Editing a minibinder against a DUF3168 protein

The target is a DUF3168 domain-containing protein from Coriobacteriaceae.

Target sequence: MSTPDSTLDRIREALETVDDVVFYGTAAGLHESDPWDYTVFSREETRAKDNLTGFTNVYSVAMVRESYVPDGAAAEVIGAMTAIPGMRLDHGTAIGYYYTTKPGTKDVVEMMTLRFVKAVKS

Starting binder: SSGQAIILGAFAGPLLILIKRLIKAYEDGDEKEFEKVAKQLSELIRQIIELLEKEARREAAEQ

Structure prediction before any mutation:
Amino acid sequence: MSTPDSTLDRIREALETVDDVVFYGTAAGLHESDPWDYTVFSREETRAKDNLTGFTNVYSVAMVRESYVPDGAAAEVIGAMTAIPGMRLDHGTAIGYYYTTKPGTKDVVEMMTLRFVKAVKS
Amino acid sequence: SSGQAIILGAFAGPLLILIKRLIKAYEDGDEKEFEKVAKQLSELIRQIIELLEKEARREAAEQ
Repeated sequence: MSTPDSTLDRIREALETVDDVVFYGTAAGLHESDPWDYTVFSREETRAKDNLTGFTNVYSVAMVRESYVPDGAAAEVIGAMTAIPGMRLDHGTAIGYYYTTKPGTKDVVEMMTLRFVKAVKS
Repeated sequence: SSGQAIILGAFAGPLLILIKRLIKAYEDGDEKEFEKVAKQLSELIRQIIELLEKEARREAAEQ
């Protein structure tokens, strides 16, 4: 007998259709020989609704690439995530782009961040 | 903040890699490797701090 899938399990499965390496919470499992090419997701907060009808869960996704994040990657992540029933892109937050240089090199790493919301009935 | 948490989470792996290399260089007495990795770790930490500050300002502007 299997345990029912959680929303976090469904998020991991969705993101694994877009990226080969997916981490929950932190990318602590990255190995030294691995490129900085991966996606991380986390549960960020839960907001209670004033109307006593439930809660809204907020989930964050970050895609990290040593090369540029590919054109269309945002759409692919959004498509995969919103296939989860009740999951929607958070309209109140812009898709974020952040840059770092890999230490000891001139290589730019790009990180794309997205937020999603899912209503949960009480 | 939620945006800061995902940024930290995304860089936890790279940070741990550099920290493990620093510890190994110390244990091995490899002074040249130790100084190199210490510089790289400082570079990464400074950049992460800048990203966290940028995210905090962005979140404040959205509210």

All structures and binding outcomes here are computed predictions, not measurements.

Q: What does Ile17→Leu/Glu43→Gly do to the starting binder, our first baseline?

A: The modelled interaction gets weaker. Leu17, in the binder's first helix, rests against the same target loop as isoleucine did (Leu30, His31 and Glu32). In the second helix, Gly43 loses the glutamate's hydrogen bond to the backbone of target Gly104. Glycine also tends to loosen helices, but either edit could be responsible.

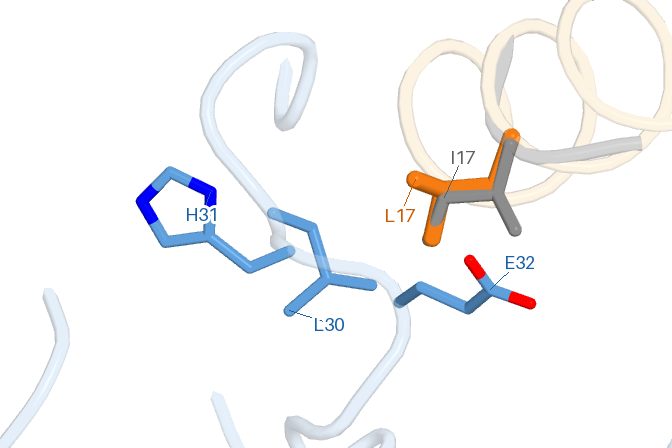
Ile17→Leu beside target Leu30, His31 and Glu32, with the old side chain gray, the new one orange and the target's residues blue. In every panel, a dashed line is a polar contact in that particular model; the discussion ignores those that don't recur across predictions.

Q: How does Ala10→Met/Glu62→Ile fare?

A: It is predicted to be severely damaging, and no reliable binding arrangement emerges. In the baseline, Ala10 lies close enough for its backbone to hydrogen-bond to target Tyr38, while Glu62, at the binder's tail, only grazes the target. Crowding by methionine is a plausible cause, though untested on its own.

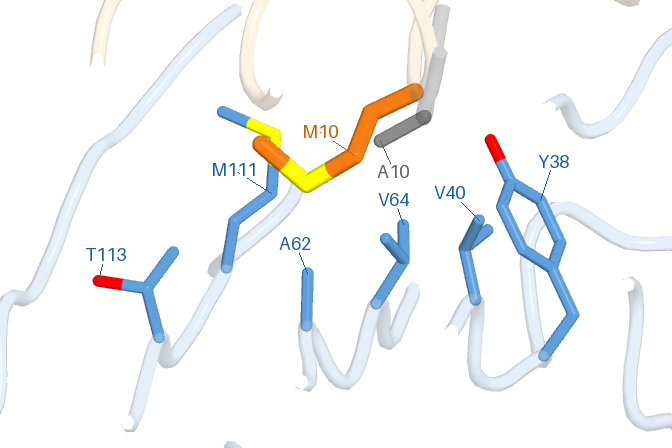
Ala10→Met with target Tyr38, Val40, Val64 and Met111.

Q: What happens with Gly9→Thr/Arg58→Ile?

A: This variant is predicted to destabilize the complex. Thr9 touches target Gly25, but the backbone hydrogen bonds from binder positions 9 and 13 to target Ala27 disappear, and binder Ile6 loses some packing. A branched side chain may hold the helix away from that loop. Ile58 also gives up arginine's hydrogen bonds to target Ala94 and Tyr98, so the cost may be shared.

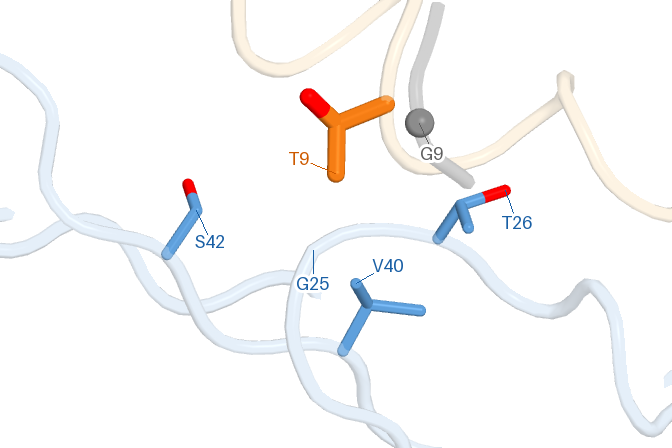
Gly9→Thr near target Gly25, Thr26 and Val40.

Q: What about Ile6→Ala alone?

A: The edit is predicted to be damaging. Ile6, early in the first helix, covers Val40, Phe41, Ser60 and Ala62 on the target's strands. Alanine only brushes target Ser42 and Ser60, and neighbouring binder Ile7 loses contact with target Tyr98. A methyl group seems too small to cover this largely nonpolar patch.

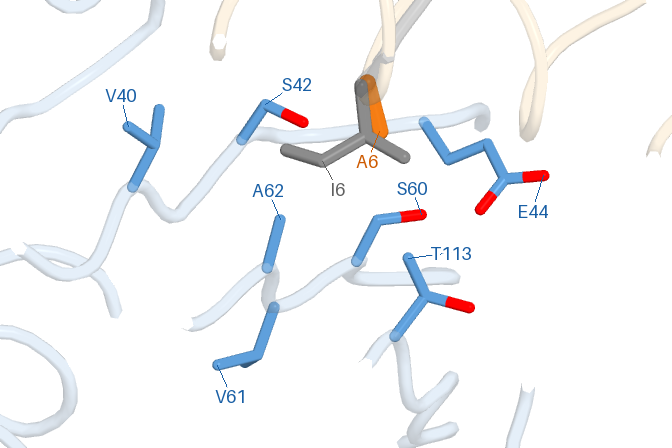
Ile6→Ala with target Val40, Ser42, Ser60 and Ala62.

Q: How does the complex respond to Ile6→Gln/Gly9→Leu?

A: The modelled interaction weakens. Gln6 contacts target Ser60 and Thr113 and hydrogen-bonds to the Leu114 backbone, but leaves Val40, Phe41 and Ala62. Leu9 makes only glancing contacts and lacks glycine's backbone bond to target Ala27. The new polar contact apparently cannot offset these losses, which may come from either edit.

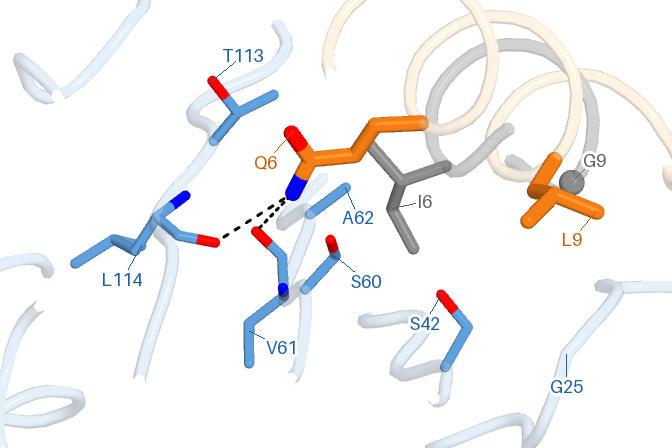
Ile6→Gln/Gly9→Leu among target Gly25, Ser60, Thr113 and Leu114.

Q: What is the effect of Glu43→Ser/Glu62→Tyr?

A: The pair is predicted to be tolerated, without improving on the baseline. Ser43 drops the hydrogen bond to target Gly104, while Tyr62 settles against the target's Gly92, Thr93 and Ala94. Either both changes matter little or they cancel. The Gly104 bond, at least, does not look essential.

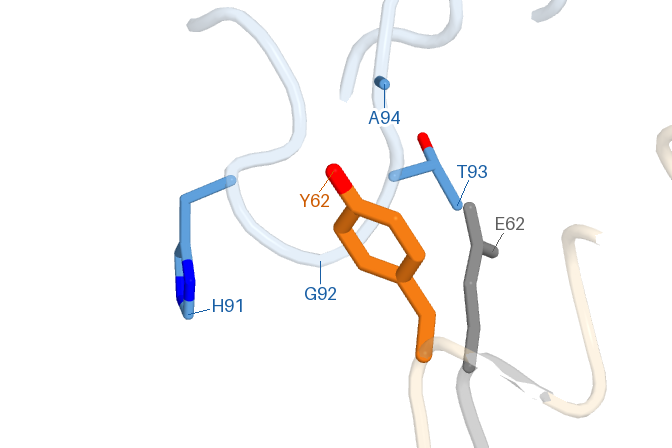
Glu62→Tyr beside target Gly92, Thr93 and Ala94.

Q: What does Leu51→Met do?

A: It is predicted to be advantageous, and this variant becomes the baseline. Leu51, in the second helix, lies against target Tyr98. Methionine keeps that contact and also reaches Thr100 on the same strand. Its longer, unbranched side chain probably follows the surface better while remaining hydrophobic.

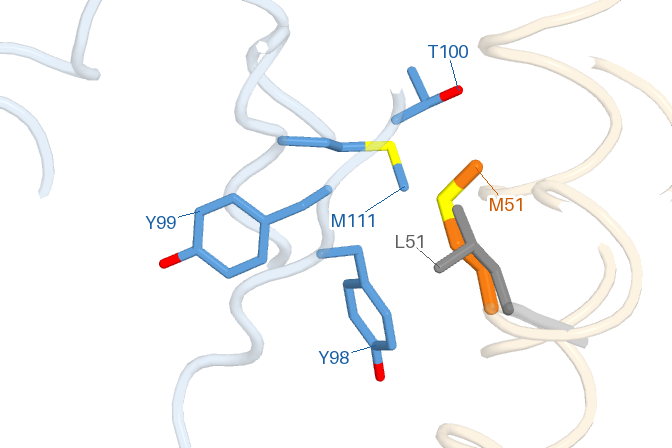
Leu51→Met with target Tyr98, Thr100 and Met111.

Q: With Met51 in place, how does Phe11→Met/Lys20→Asn fare?

A: The modelled interaction gets stronger, and both edits join the baseline. In the first helix, Phe11 touched target Trp36, Thr100 and Met111. Met11 keeps only Met111, which binder Ala10 now contacts too. Position 20 has no lasting target contact as either residue. A flexible side chain in place of the ring may let the helix sit more snugly, but a contribution from Asn20 cannot be excluded.

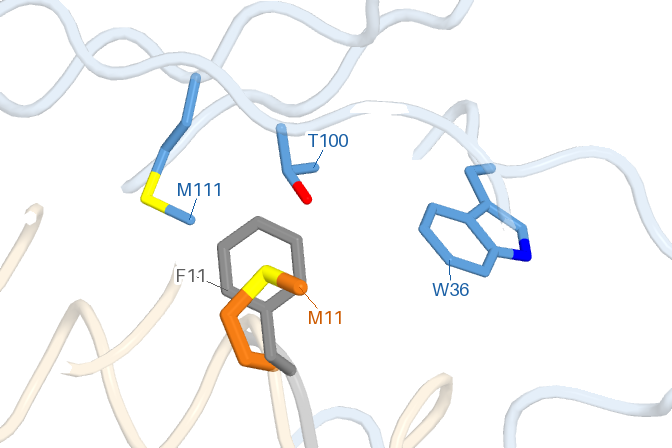
Phe11→Met with target Trp36, Thr100 and Met111.

Q: What comes of Gly9→Ala/Ile48→Val?

A: Predicted binding is essentially unchanged, so the baseline stays. Ala9 preserves the backbone hydrogen bond to target Ala27, which the threonine and leucine variants lost, suggesting there is room for a methyl group. Binder position 48 makes no persistent target contact before or after.

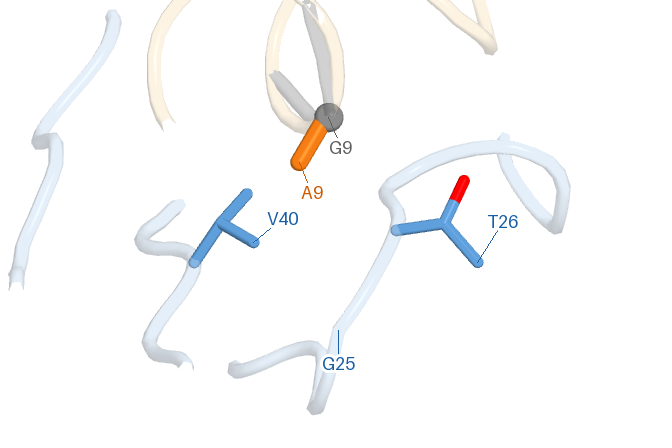
Gly9→Ala, from the variant with Ile48→Val, near target Gly25, Thr26 and Val40.

Q: What happens with Ile6→Tyr?

A: This edit is predicted to destabilize the complex. Tyrosine lies against target Ser60 and Thr113, abandoning Val40, Phe41 and Ala62 much as glutamine did. Binder Ser2 gains a hydrogen bond to target Glu44, evidently without making up the difference. The large ring seems unable to sit where isoleucine does.

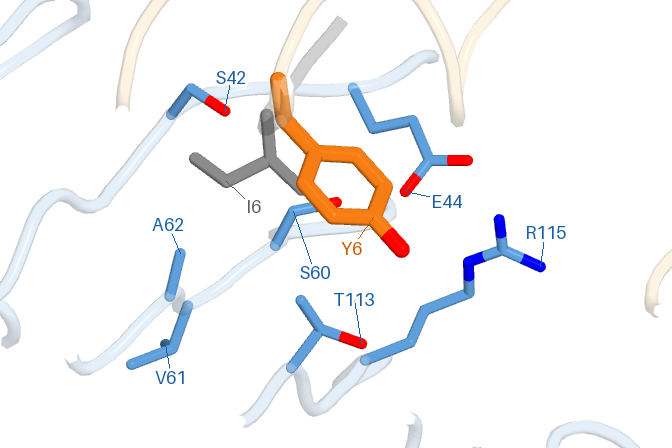
Ile6→Tyr with target Ser60, Ala62 and Thr113.

Q: And Gly9→Ala/Asp30→Asn?

A: The variant is predicted to be tolerated, with no gain to carry forward. Ala9 again holds the backbone bond to target Ala27, and binder Ala12 picks up contact with target Ala28. Position 30 is in the loop between the binder's helices and does not engage the target, which may be why removing its charge matters little.

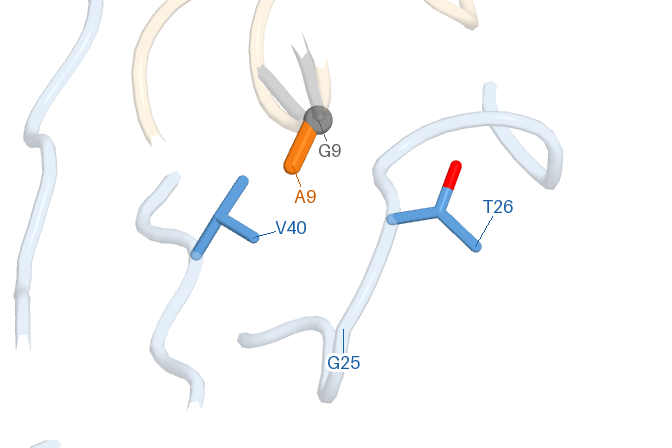
Gly9→Ala, from the variant with Asp30→Asn, near target Gly25, Thr26 and Val40.

Q: How does Ile7→Ala/Gly13→Phe turn out?

A: It is predicted to destabilize the complex greatly, leaving no trustworthy model of the bound state. In the baseline, Ile7 contacts target Tyr98 and Met111, and Gly13 bonds backbone to backbone with target Ala27. Alanine would remove hydrophobic packing, while phenylalanine would put a ring where the chains approach closely. Either or both could explain the result.

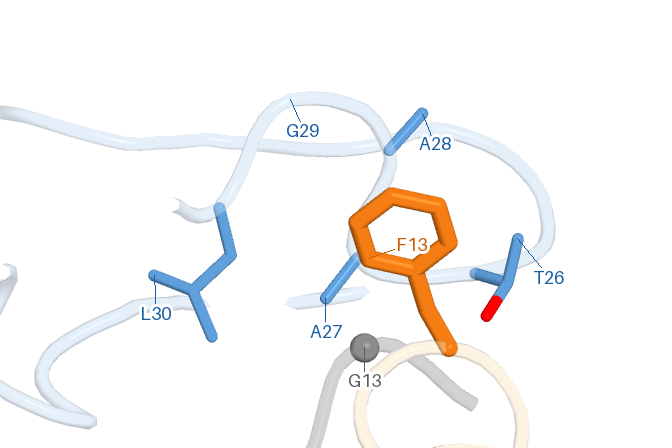
Gly13→Phe by the target loop from Thr26 to Leu30.

Q: What does Ser2→His/Glu55→Met change?

A: The modelled interaction stays about as strong, and the baseline is kept. His2 retains contact with target Glu44 and adds a hydrogen bond to Glu45. Met55 cannot make glutamate's hydrogen bond to target Tyr98, but still lies against it and reaches Thr113. Binder Glu59 gains a salt bridge to target Arg115 while nearing the like-charged Glu44, and binder Ile7 leaves target Met111. Gains and losses may balance.

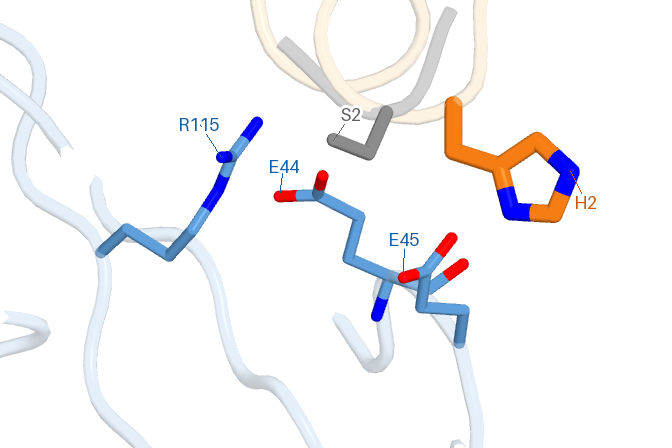
Ser2→His with target Glu44, Glu45 and Arg115.

Q: What does Gly9→Ala do by itself?

A: It is predicted to be tolerated, and no more. The backbone bond to target Ala27 remains. With no second edit to mask its effect, alanine appears interchangeable with glycine here, and the baseline keeps Gly9.

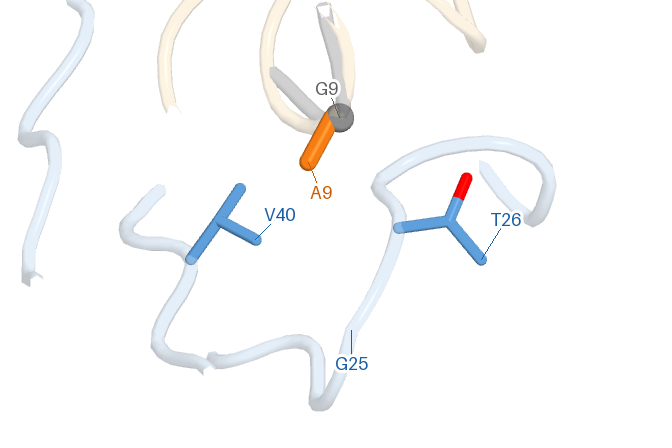
Gly9→Ala alone, near target Gly25, Thr26 and Val40.

Q: What follows from Ala10→Ile/Pro14→Arg?

A: The modelled interaction gets much weaker, and the binder shifts on the target. Ile10 meets target Val40 and Val64 but loses the Tyr38 hydrogen bond and the Met111 contact. Arg14 keeps proline's contact with target Trp36, leaves Leu30 and bonds to the backbone of Asp34 and Pro35. The Gly9 bond to target Ala27 and Met11's packing on target Met111 also go. Added bulk at either position probably displaces the first helix.

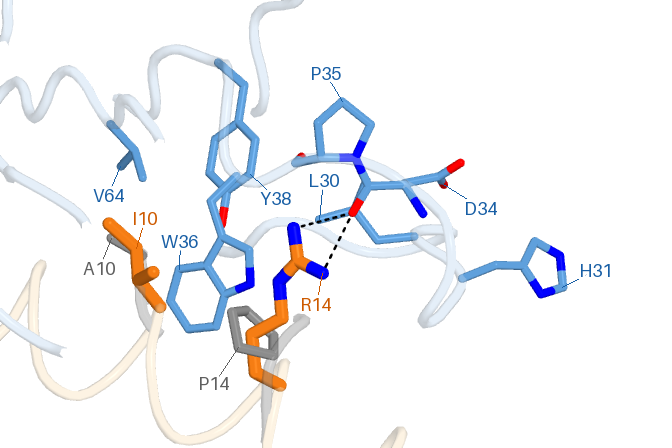
Ala10→Ile/Pro14→Arg among target Asp34, Pro35, Trp36, Tyr38 and Val64.

Q: How about Gly9→Ala/Glu55→Gln?

A: The predicted effect is neutral, and neither edit is adopted. Ala9 keeps its bond to target Ala27, and binder Ala12 again touches target Ala28. Gln55 both packs against and hydrogen-bonds to target Tyr98, just as glutamate does, so the negative charge seems unnecessary.

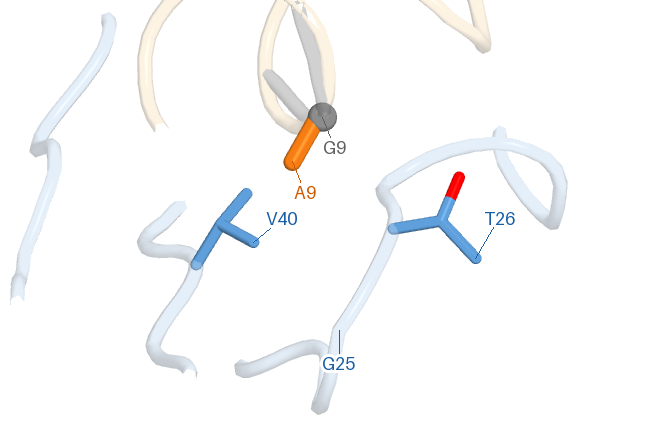
Gly9→Ala, from the variant with Glu55→Gln, near target Gly25, Thr26 and Val40.

Q: What is the result of Ile48→Val alone?

A: Modelled binding holds level, leaving the baseline as it is. Neither side chain at this second-helix position stays in contact with the target, so trimming one carbon presumably goes unnoticed at the interface.

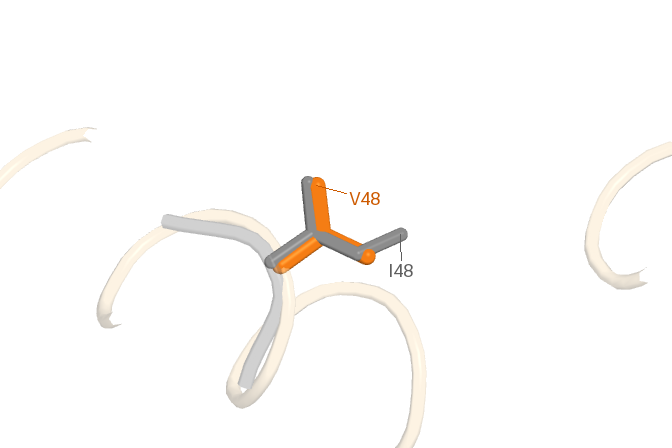
Ile48→Val, with no target residue close enough to be drawn.

Q: How does Ile7→Val/Glu55→Met compare with the baseline?

A: It is predicted to be tolerated, though not advantageous. Val7 keeps target Met111 but no longer reaches Tyr98. Met55 rests on Tyr98 without a hydrogen bond, and binder Arg58 loses its bond to that tyrosine too. New hydrogen bonds from binder Ser2 and Gly3 to target Glu44 may compensate, or the polar contacts to Tyr98 may simply contribute little.

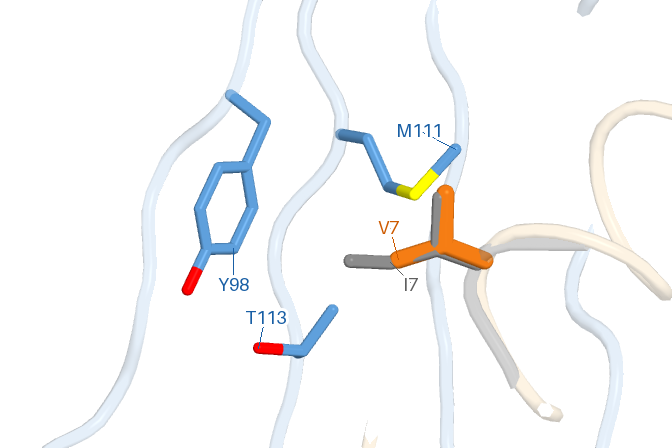
Ile7→Val with target Tyr98, Met111 and Thr113.

Q: What does Ile6→Phe do?

A: The edit is predicted to be damaging. Phenylalanine keeps all of isoleucine's target partners and adds Ser42 and Val61, and binder Ser2 bonds to target Glu44. However, binder Ala10 now touches target Val40, and both it and Met11 lose target Met111. The ring may gain its local contacts at the expense of the fit one helical turn away.

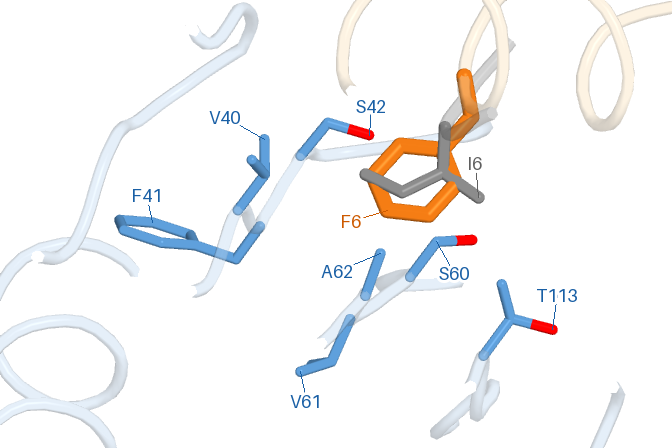
Ile6→Phe with target Val40, Phe41, Ser42, Ser60, Val61 and Ala62.

The best design overall carries Phe11→Met/Lys20→Asn/Leu51→Met. It has a confidently modelled interface and is predicted to bind much more strongly than the starting binder.

Final binder: SSGQAIILGAMAGPLLILINRLIKAYEDGDEKEFEKVAKQLSELIRQIIEMLEKEARREAAEQ

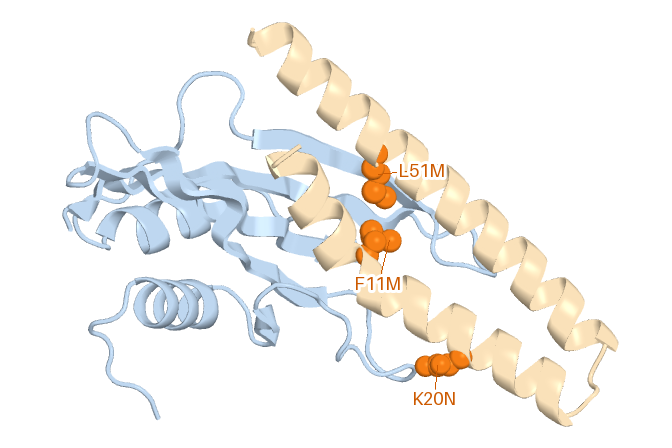
The whole final complex, with the target pale blue, the binder pale orange and the side chains that differ from the start as orange spheres.

For this target, the predictions favor a closely seated first helix. Binder position 6 wants a medium-sized, branched hydrophobic side chain over target Val40, Phe41, Ser60 and Ala62: isoleucine outperforms alanine, tyrosine and phenylalanine. Small residues are favored where the binder's backbone bonds to target Ala27 and Tyr38, namely glycine or alanine at 9, alanine at 10 and glycine at 13. Pro14 and Ile17, against the target's Leu30 loop, are best kept as well. The evidence against changing these loop-facing and small residues comes from paired edits, so it is less certain.

Around target Tyr98, Thr100 and Met111, the predictions favor aliphatic packing: isoleucine or valine at binder position 7, methionine at 51, and methionine at 11, which was tested only together with Asn20. Binder Gln47 hydrogen-bonds to target Thr100 and Thr101 but was never varied. Position 55 accepts glutamate, glutamine or methionine, all long enough to lie against target Tyr98, and substitutions at binder positions 2, 30 and 48 appear to matter little.

What to avoid, by these predictions, is bulk that crowds the first helix, and any trade of its close fit for extra contacts or peripheral hydrogen bonds.